Nanobody designs against a bacterial thioredoxin-like protein

An arginine, set on a helix among glutamates and alanines, is the most distinctive residue of the site considered here. The target is a bacterial thioredoxin-like fold domain-containing protein, and the binder is a 124-residue nanobody.

Target sequence: MLSIKVLGPGCANCRKLEEVAREAVAATGVEAEIFKVTDMQQIIAYDVLKTPGLVINEKLVSSGRIPTPVSVAEWIRAAG

Starting nanobody: EVQVVESGGGLVQPGGSLRLSCAASGFSFSETYYQLAWYRQAPGNQHERVAIIYKSGITDYRDSVKGRFTISRDNAKNTGYLQMNSLKSEDTAVYYCATTLYTLGTRIEVKRYWGQGTQVTVSS

Predicted complex (target, then binder):
Amino acid sequence: MLSIKVLGPGCANCRKLEEVAREAVAATGVEAEIFKVTDMQQIIAYDVLKTPGLVINEKLVSSGRIPTPVSVAEWIRAAG
Amino acid sequence: EVQVVESGGGLVQPGGSLRLSCAASGFSFSETYYQLAWYRQAPGNQHERVAIIYKSGITDYRDSVKGRFTISRDNAKNTGYLQMNSLKSEDTAVYYCATTLYTLGTRIEVKRYWGQGTQVTVSS
Repeated sequence: MLSIKVLGPGCANCRKLEEVAREAVAATGVEAEIFKVTDMQQIIAYDVLKTPGLVINEKLVSSGRIPTPVSVAEWIRAAG
Repeated sequence: EVQVVESGGGLVQPGGSLRLSCAASGFSFSETYYQLAWYRQAPGNQHERVAIIYKSGITDYRDSVKGRFTISRDNAKNTGYLQMNSLKSEDTAVYYCATTLYTLGTRIEVKRYWGQGTQVTVSS
């Protein structure tokens, strides 16, 4: 079960990143759970300097931007 | 029930064009979280995805068809398309439309629905 975390305070860009992550999971067919992390102490623990952040299996793979679902799908496959 | 039906295959000469259609029913492109993809299978080969269009409208293509094939959709008609230009003999295959529906919960549940396929033959 792949773990995906969307880090951010719930802004519009954070919601867009969540959608991108869901699209990528669906495209790969990998079993995954997506978590929204809105608590700032937890967000800071991942050393993200700029939200939204994307964490796949506890590795920060993106911050301060919204990657394409194509890129996220590649990262998902690499992590699985 | 969710169904997809392909059409538009046929025999064409190298360099020619075909447009495949994928008529979807049992869900709405406008109201459902979904992805639409085209796969193909040639004799002796495994299925391969040639194109995908995400709910967001972003597309991706297999390298061997990039620049020649275009995936699109028409939400009002609940129909997807694959425009195939500059066809080559290696594009000969049965082409399948697939739709993938997915959920919004923490655990992502995915269901895929396939059509019966449409034959595309590229031959002199």

All structures and binding outcomes here are computed predictions, with nothing measured experimentally. Residues are numbered sequentially along each chain, not by an antibody scheme. Every substitution is in the binder, and each design is compared with the parent sequence, meaning the best so far.

1. Q: The starting nanobody has no reliably modelled position on the target, so its contacts are unknown. Would leucine in place of Asp60 in CDR2, with phenylalanine in place of Ile108 in CDR3, strengthen its grip? A: No, the predicted grip weakens. This design cannot be placed reliably either, so no contacts explain the result.

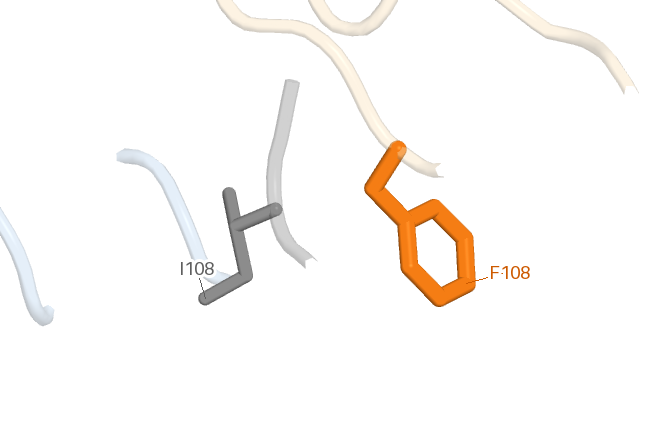
Phenylalanine (orange) in place of Ile108 (gray), with the parent laid onto the new pose; target residues, blue in close-ups, are too distant to draw. Only one of the repeated predictions is pictured each time, with dashes for its possible hydrogen bonds; the text counts only contacts that most of the models share.

2. Q: Does histidine in place of Tyr54 in CDR2, with tyrosine in place of Leu104 in CDR3, make the binder stick better? A: No, predicted binding is worse. The binder's position remains uncertain, and the two effects cannot be separated.

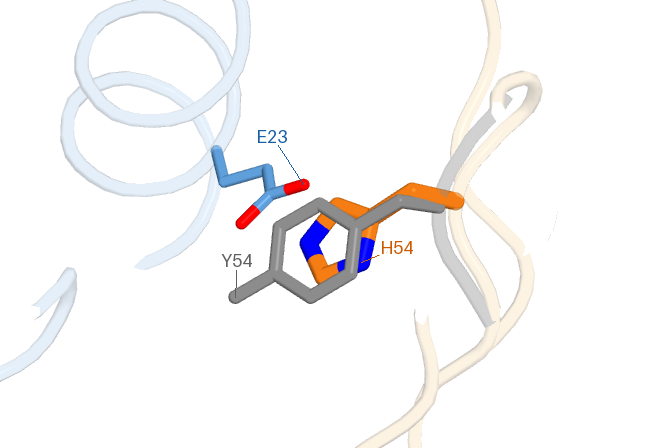
Histidine in place of Tyr54 near target Glu23, with the parent laid onto the new pose.

3. Q: Is alanine in place of Gln35 in CDR1, with leucine in place of Ile108, likely to hurt the interaction? A: Yes, it is predicted to hurt. One substitution removes an amide and the other moves a hydrophobic branch, but there is no dependable structure in which to judge either.

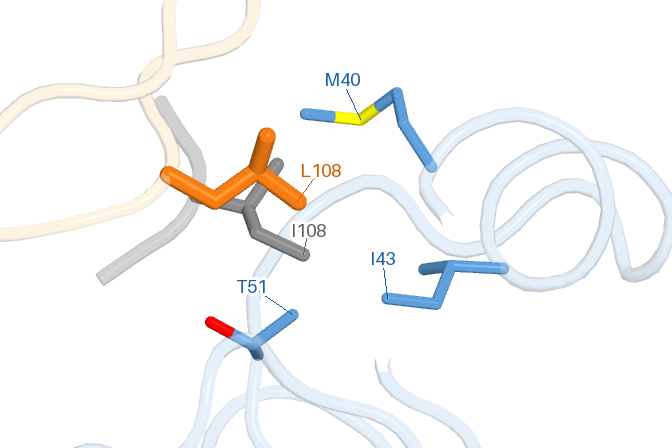
Leucine in place of Ile108 near target Met40, Ile43 and Thr51, with the parent laid onto the new pose.

4. Q: Would valine in place of Tyr54, with glutamate in place of Leu104, tighten the binder's hold? A: No, the computed hold is weaker. A ring is lost and a charge added, but the complex stays unsettled and the cause unclear.

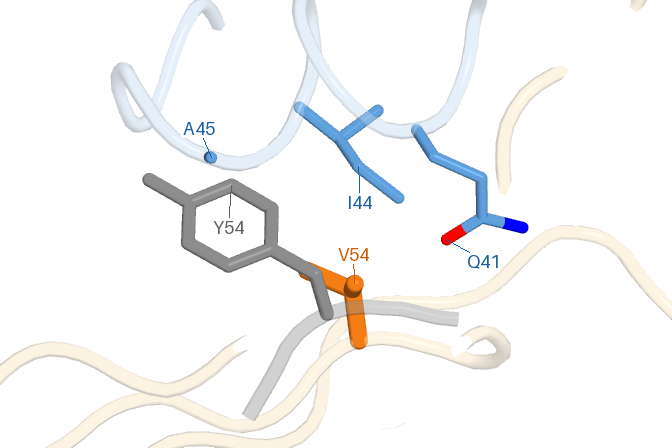
Valine in place of Tyr54 near target Gln41, Ile44 and Ala45, with the parent laid onto the new pose.

5. Q: Does glycine in place of Leu104, on its own, improve binding? A: No, modelled binding is worse. Removing the side chain gives no trustworthy interface to interpret, and the starting nanobody remains the parent sequence.

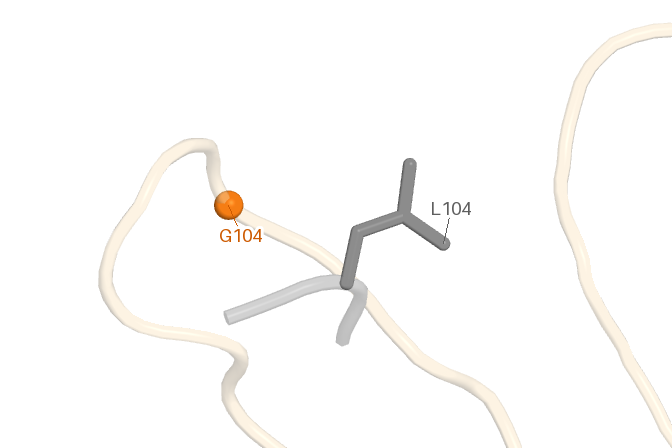
Glycine in place of Leu104, with the parent laid onto the new pose and no target residue near enough to draw.

6. Q: Is glycine in place of Leu104 likely to hurt when paired with threonine in place of Val110, also in CDR3? A: No, the pair is predicted to help, and this design becomes the parent sequence. The binder now takes a definite position, with its Gly104 backbone hydrogen-bonded to target Arg22 and its Thr110 against target Ala26. Comparison with design 5 credits the threonine, at least alongside Gly104. Valine is similar in size, so packing alone does not explain the gain.

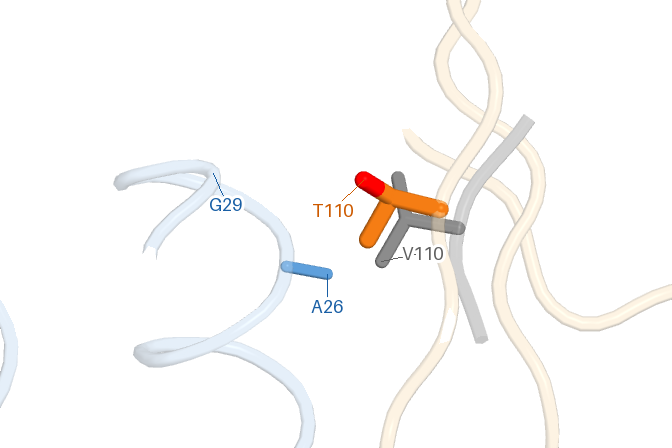
Threonine in place of Val110, with target Ala26 and Gly29.

7. Q: Binder Gly104 bonds to target Arg22, while Arg112 in CDR3 only grazes target Ala26 and Ala27. Would aspartate in place of Gly104, with lysine in place of Arg112, strengthen the grip? A: No, the predicted grip is far weaker, and the binder's placement becomes uncertain. An acid might seem suited to Arg22, but the existing bond uses the backbone, whose shape may depend on glycine. The lysine could also be responsible.

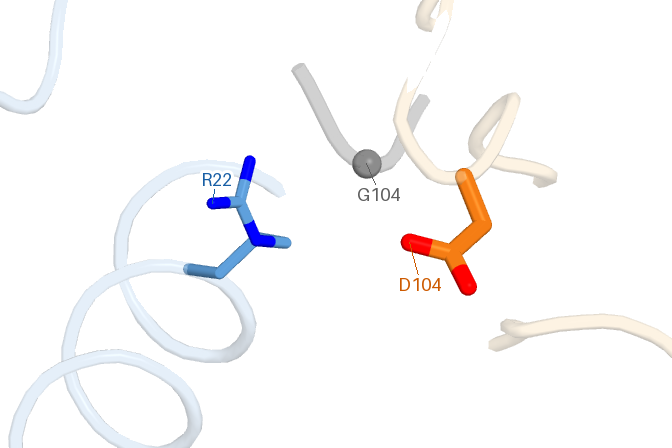
Aspartate in place of Gly104, laid onto the parent's pose beside target Arg22.

8. Q: Binder Tyr54 rests against target Glu23, Ala27 and Pro69, and the backbone of Gly105 in CDR3 hydrogen-bonds to target Arg22. Does aspartate in place of Tyr54, with alanine in place of Gly105, make the binder stick better? A: No, computed binding is much worse, with no reliable arrangement. Aspartate may sacrifice ring packing and repel Glu23, or alanine may strain the loop.

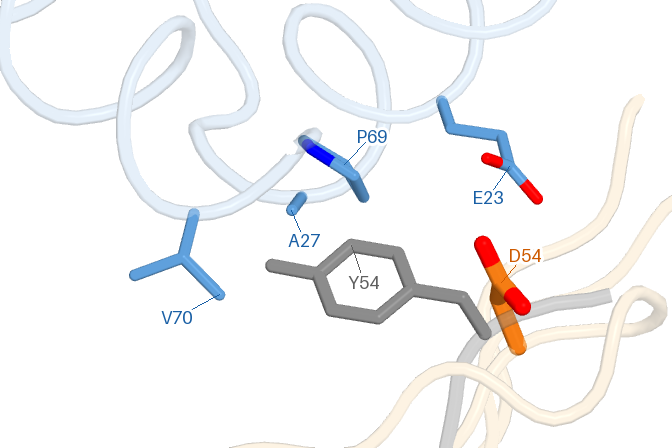
Aspartate in place of Tyr54, laid onto the parent's pose with target Glu23, Ala27, Pro69 and Val70.

9. Q: Tyr102 in CDR3 lies against target Arg22 and Ala26. Is glutamate in place of Tyr102 likely to hurt? A: Yes, the predicted harm is large, and the binder loses its defined position. The ring probably provides a broad surface for the arginine side chain and alanine methyl group, which an opposite charge to Arg22 does not replace.

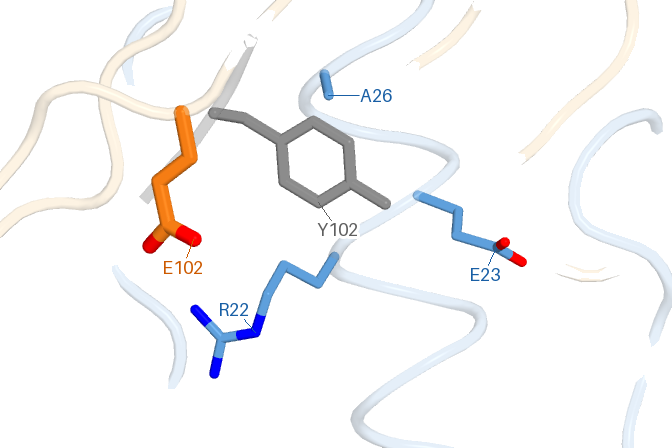
Glutamate in place of Tyr102, laid onto the parent's pose with target Arg22, Glu23 and Ala26.

10. Q: Would tyrosine in place of Gly105, whose backbone bonds to target Arg22, strengthen the hold? A: No, the modelled hold weakens sharply, leaving no dependable contacts. This single substitution suggests that the loop needs glycine's small size or backbone freedom to fit around the arginine.

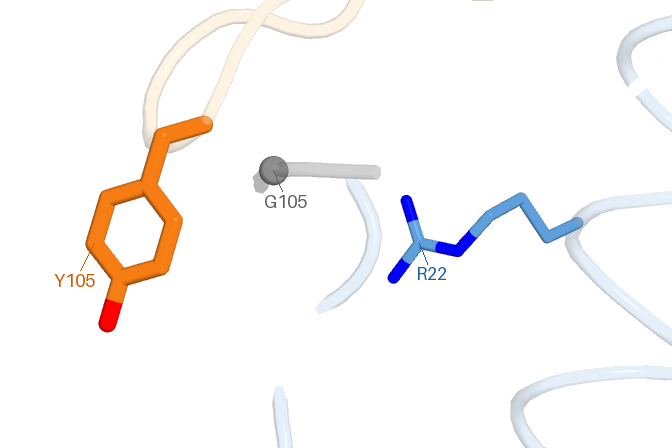
Tyrosine in place of Gly105, laid onto the parent's pose beside target Arg22.

11. Q: Does serine in place of Tyr102, the ring against target Arg22 and Ala26, improve binding? A: No, predicted binding is far worse, and the complex is poorly defined. Serine keeps a hydroxyl and adds no charge, so the likely problem it shares with glutamate is the missing ring.

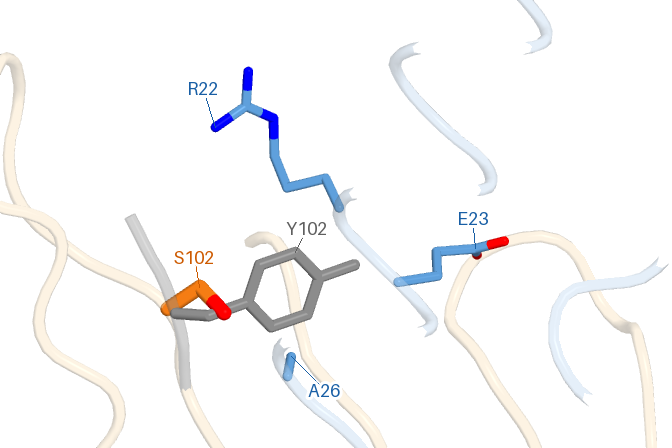
Serine in place of Tyr102, laid onto the parent's pose with target Arg22, Glu23 and Ala26.

12. Q: Gln35 in CDR1 hydrogen-bonds to the target backbone at Glu23 and Ala27 and touches Ala26 and Ala27. Is valine in place of Gln35 likely to hurt? A: No, it is expected to help, and it joins the parent sequence. Valine keeps only the Ala26 contact. Elsewhere, binder framework residue Arg49 now bonds to the backbone of target Ala27, binder Ile52 meets that same alanine, and binder Tyr54 reaches target Val70, while binder Thr110 leaves Ala26. A compact hydrophobic side chain may let its neighbours settle closer, outweighing the lost bonds.

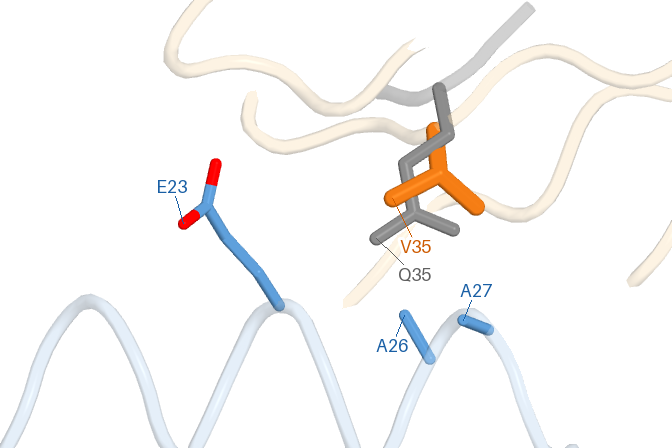
Valine in place of Gln35, with target Glu23, Ala26 and Ala27.

13. Q: Binder Asp60 now touches target Val70. Binder Ile108 nestles among target Arg22, Val25, Ala32 and Ile34, pairing backbones with Ala32. Would leucine in place of Asp60, with phenylalanine in place of Ile108, strengthen this parent's grip? A: No, the predicted grip is much weaker, and no clear binding position survives. Phenylalanine may be too bulky for the space between the target's helix and strand, although the leucine could contribute.

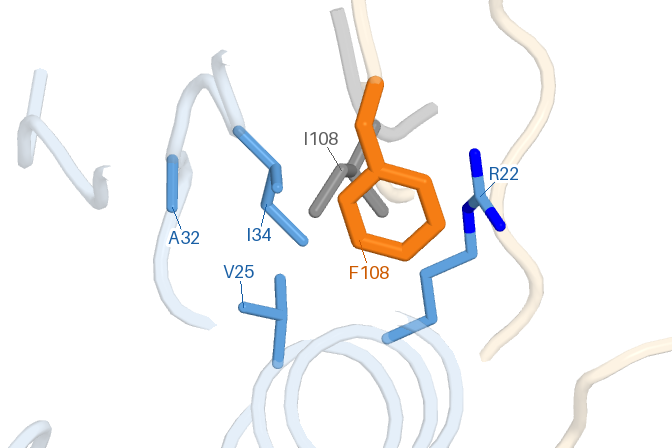
Phenylalanine in place of Ile108, with target Arg22, Val25, Ala32 and Ile34.

14. Q: Binder Tyr102 covers target Arg22, Glu23 and Ala26, and the binder's Gly105 backbone bonds to Arg22. Does aspartate in place of both Tyr102 and Gly105 make the binder stick better? A: No, computed binding falls steeply, and the interface becomes uncertain. As the single substitutions at these positions suggest, ring packing and loop shape probably matter more than negative charge near Arg22.

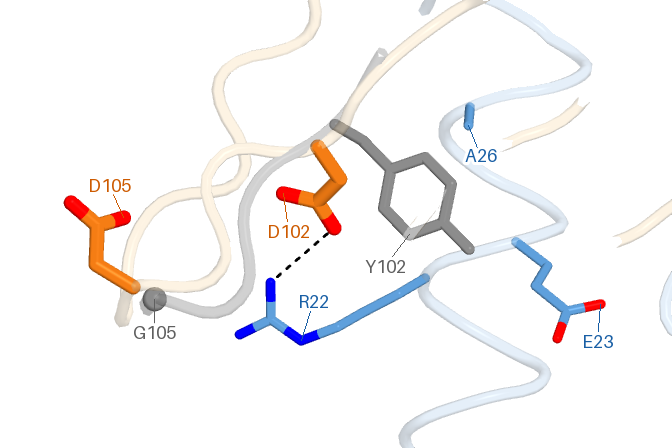
Aspartate in place of both Tyr102 and Gly105, with target Arg22, Glu23 and Ala26.

15. Q: In CDR2, Ser56 hydrogen-bonds to target Glu23 through both backbone and side chain, and Ile58 touches target Pro69. Is alanine in place of Ser56, with methionine in place of Ile58, likely to hurt? A: Yes, it is predicted to hurt, so the parent sequence stays. Ala56 retains only the backbone bond, while Met58 touches target Thr68 and Pro69. Binder Thr110 regains target Ala26, and binder Tyr54 loses target Val70. Losing the hydroxyl's bond is a plausible cause, but neither substitution is tested alone.

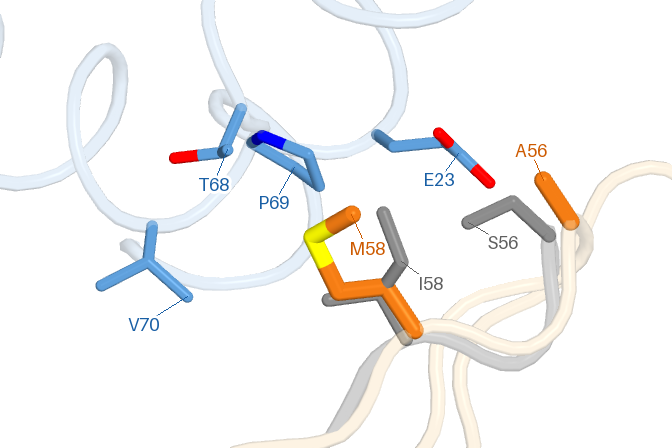
Methionine in place of Ile58 and alanine in place of Ser56, with target Glu23, Thr68, Pro69 and Val70.

16. Q: Tyr33 in CDR1 has no consistent contact with the target, and binder Ile58 leans on target Pro69. Would arginine in place of Tyr33, with threonine in place of Ile58, strengthen the grip? A: Yes, the predicted grip is far stronger, and both are kept. Arg33 forms a salt bridge with target Glu19, despite lying near the positive target Arg22, and Thr58 keeps the Pro69 contact. Binder Thr110 returns to target Ala26, while binder Ile108 loses its packing against target Ala32 but keeps their backbone bond. The salt bridge is a likely contributor, though its effect cannot be separated from the threonine's.

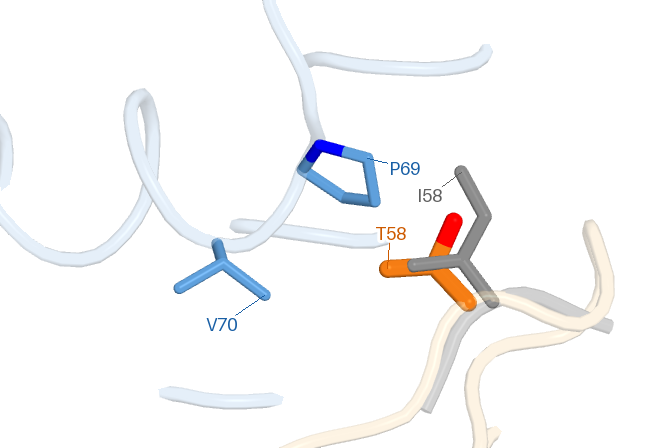
Threonine in place of Ile58, with target Pro69 and Val70.

The best overall is design 16, which carries Arg33, Val35, Thr58, Gly104 and Thr110. It has a confidently modelled interface and is predicted to bind far better than the starting nanobody.

Final sequence: EVQVVESGGGLVQPGGSLRLSCAASGFSFSETRYVLAWYRQAPGNQHERVAIIYKSGTTDYRDSVKGRFTISRDNAKNTGYLQMNSLKSEDTAVYYCATTLYTGGTRIETKRYWGQGTQVTVSS

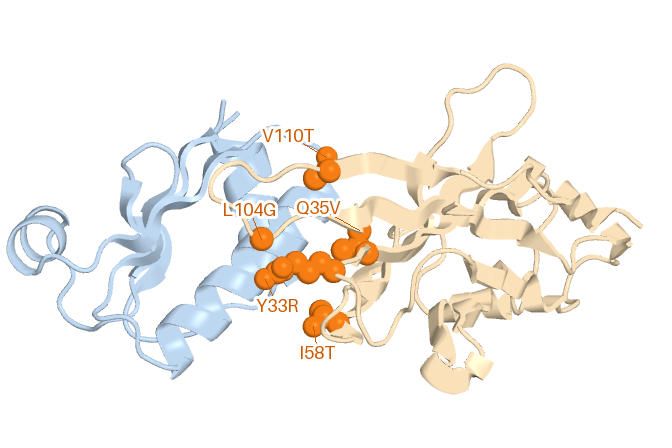
The whole final complex, with the target pale blue, the binder pale orange and side chains that differ from the start as orange spheres.

What does this target want from a binder? The predictions favor covering its helix from Glu19 to Ala27. Around target Arg22, they favor an aromatic ring at binder position 102 and backbone hydrogen bonds from positions 103 to 105, with glycine at 105 and, when paired with Thr110, at 104. Binder Thr106 and Ile108 pair backbones with the target strand at Ile34 and Ala32, and the isoleucine side chain fits between strand and helix.

Against target Ala26, the predictions favor compact side chains: valine at binder position 35 and threonine at 110. In CDR2, the favored design keeps the Tyr54 ring across target Glu23, Ala27, Pro69 and Val70, and the Ser56 hydroxyl on Glu23. Arginine at binder position 33, facing target Glu19, is favored together with threonine at 58.

The clearest things to avoid in the binder are losing the ring at 102 and adding bulk at 105. Acids at 54, 104 or 105, alanine at 56 and phenylalanine at 108 also fare poorly in the predictions, though each is tested only alongside another substitution.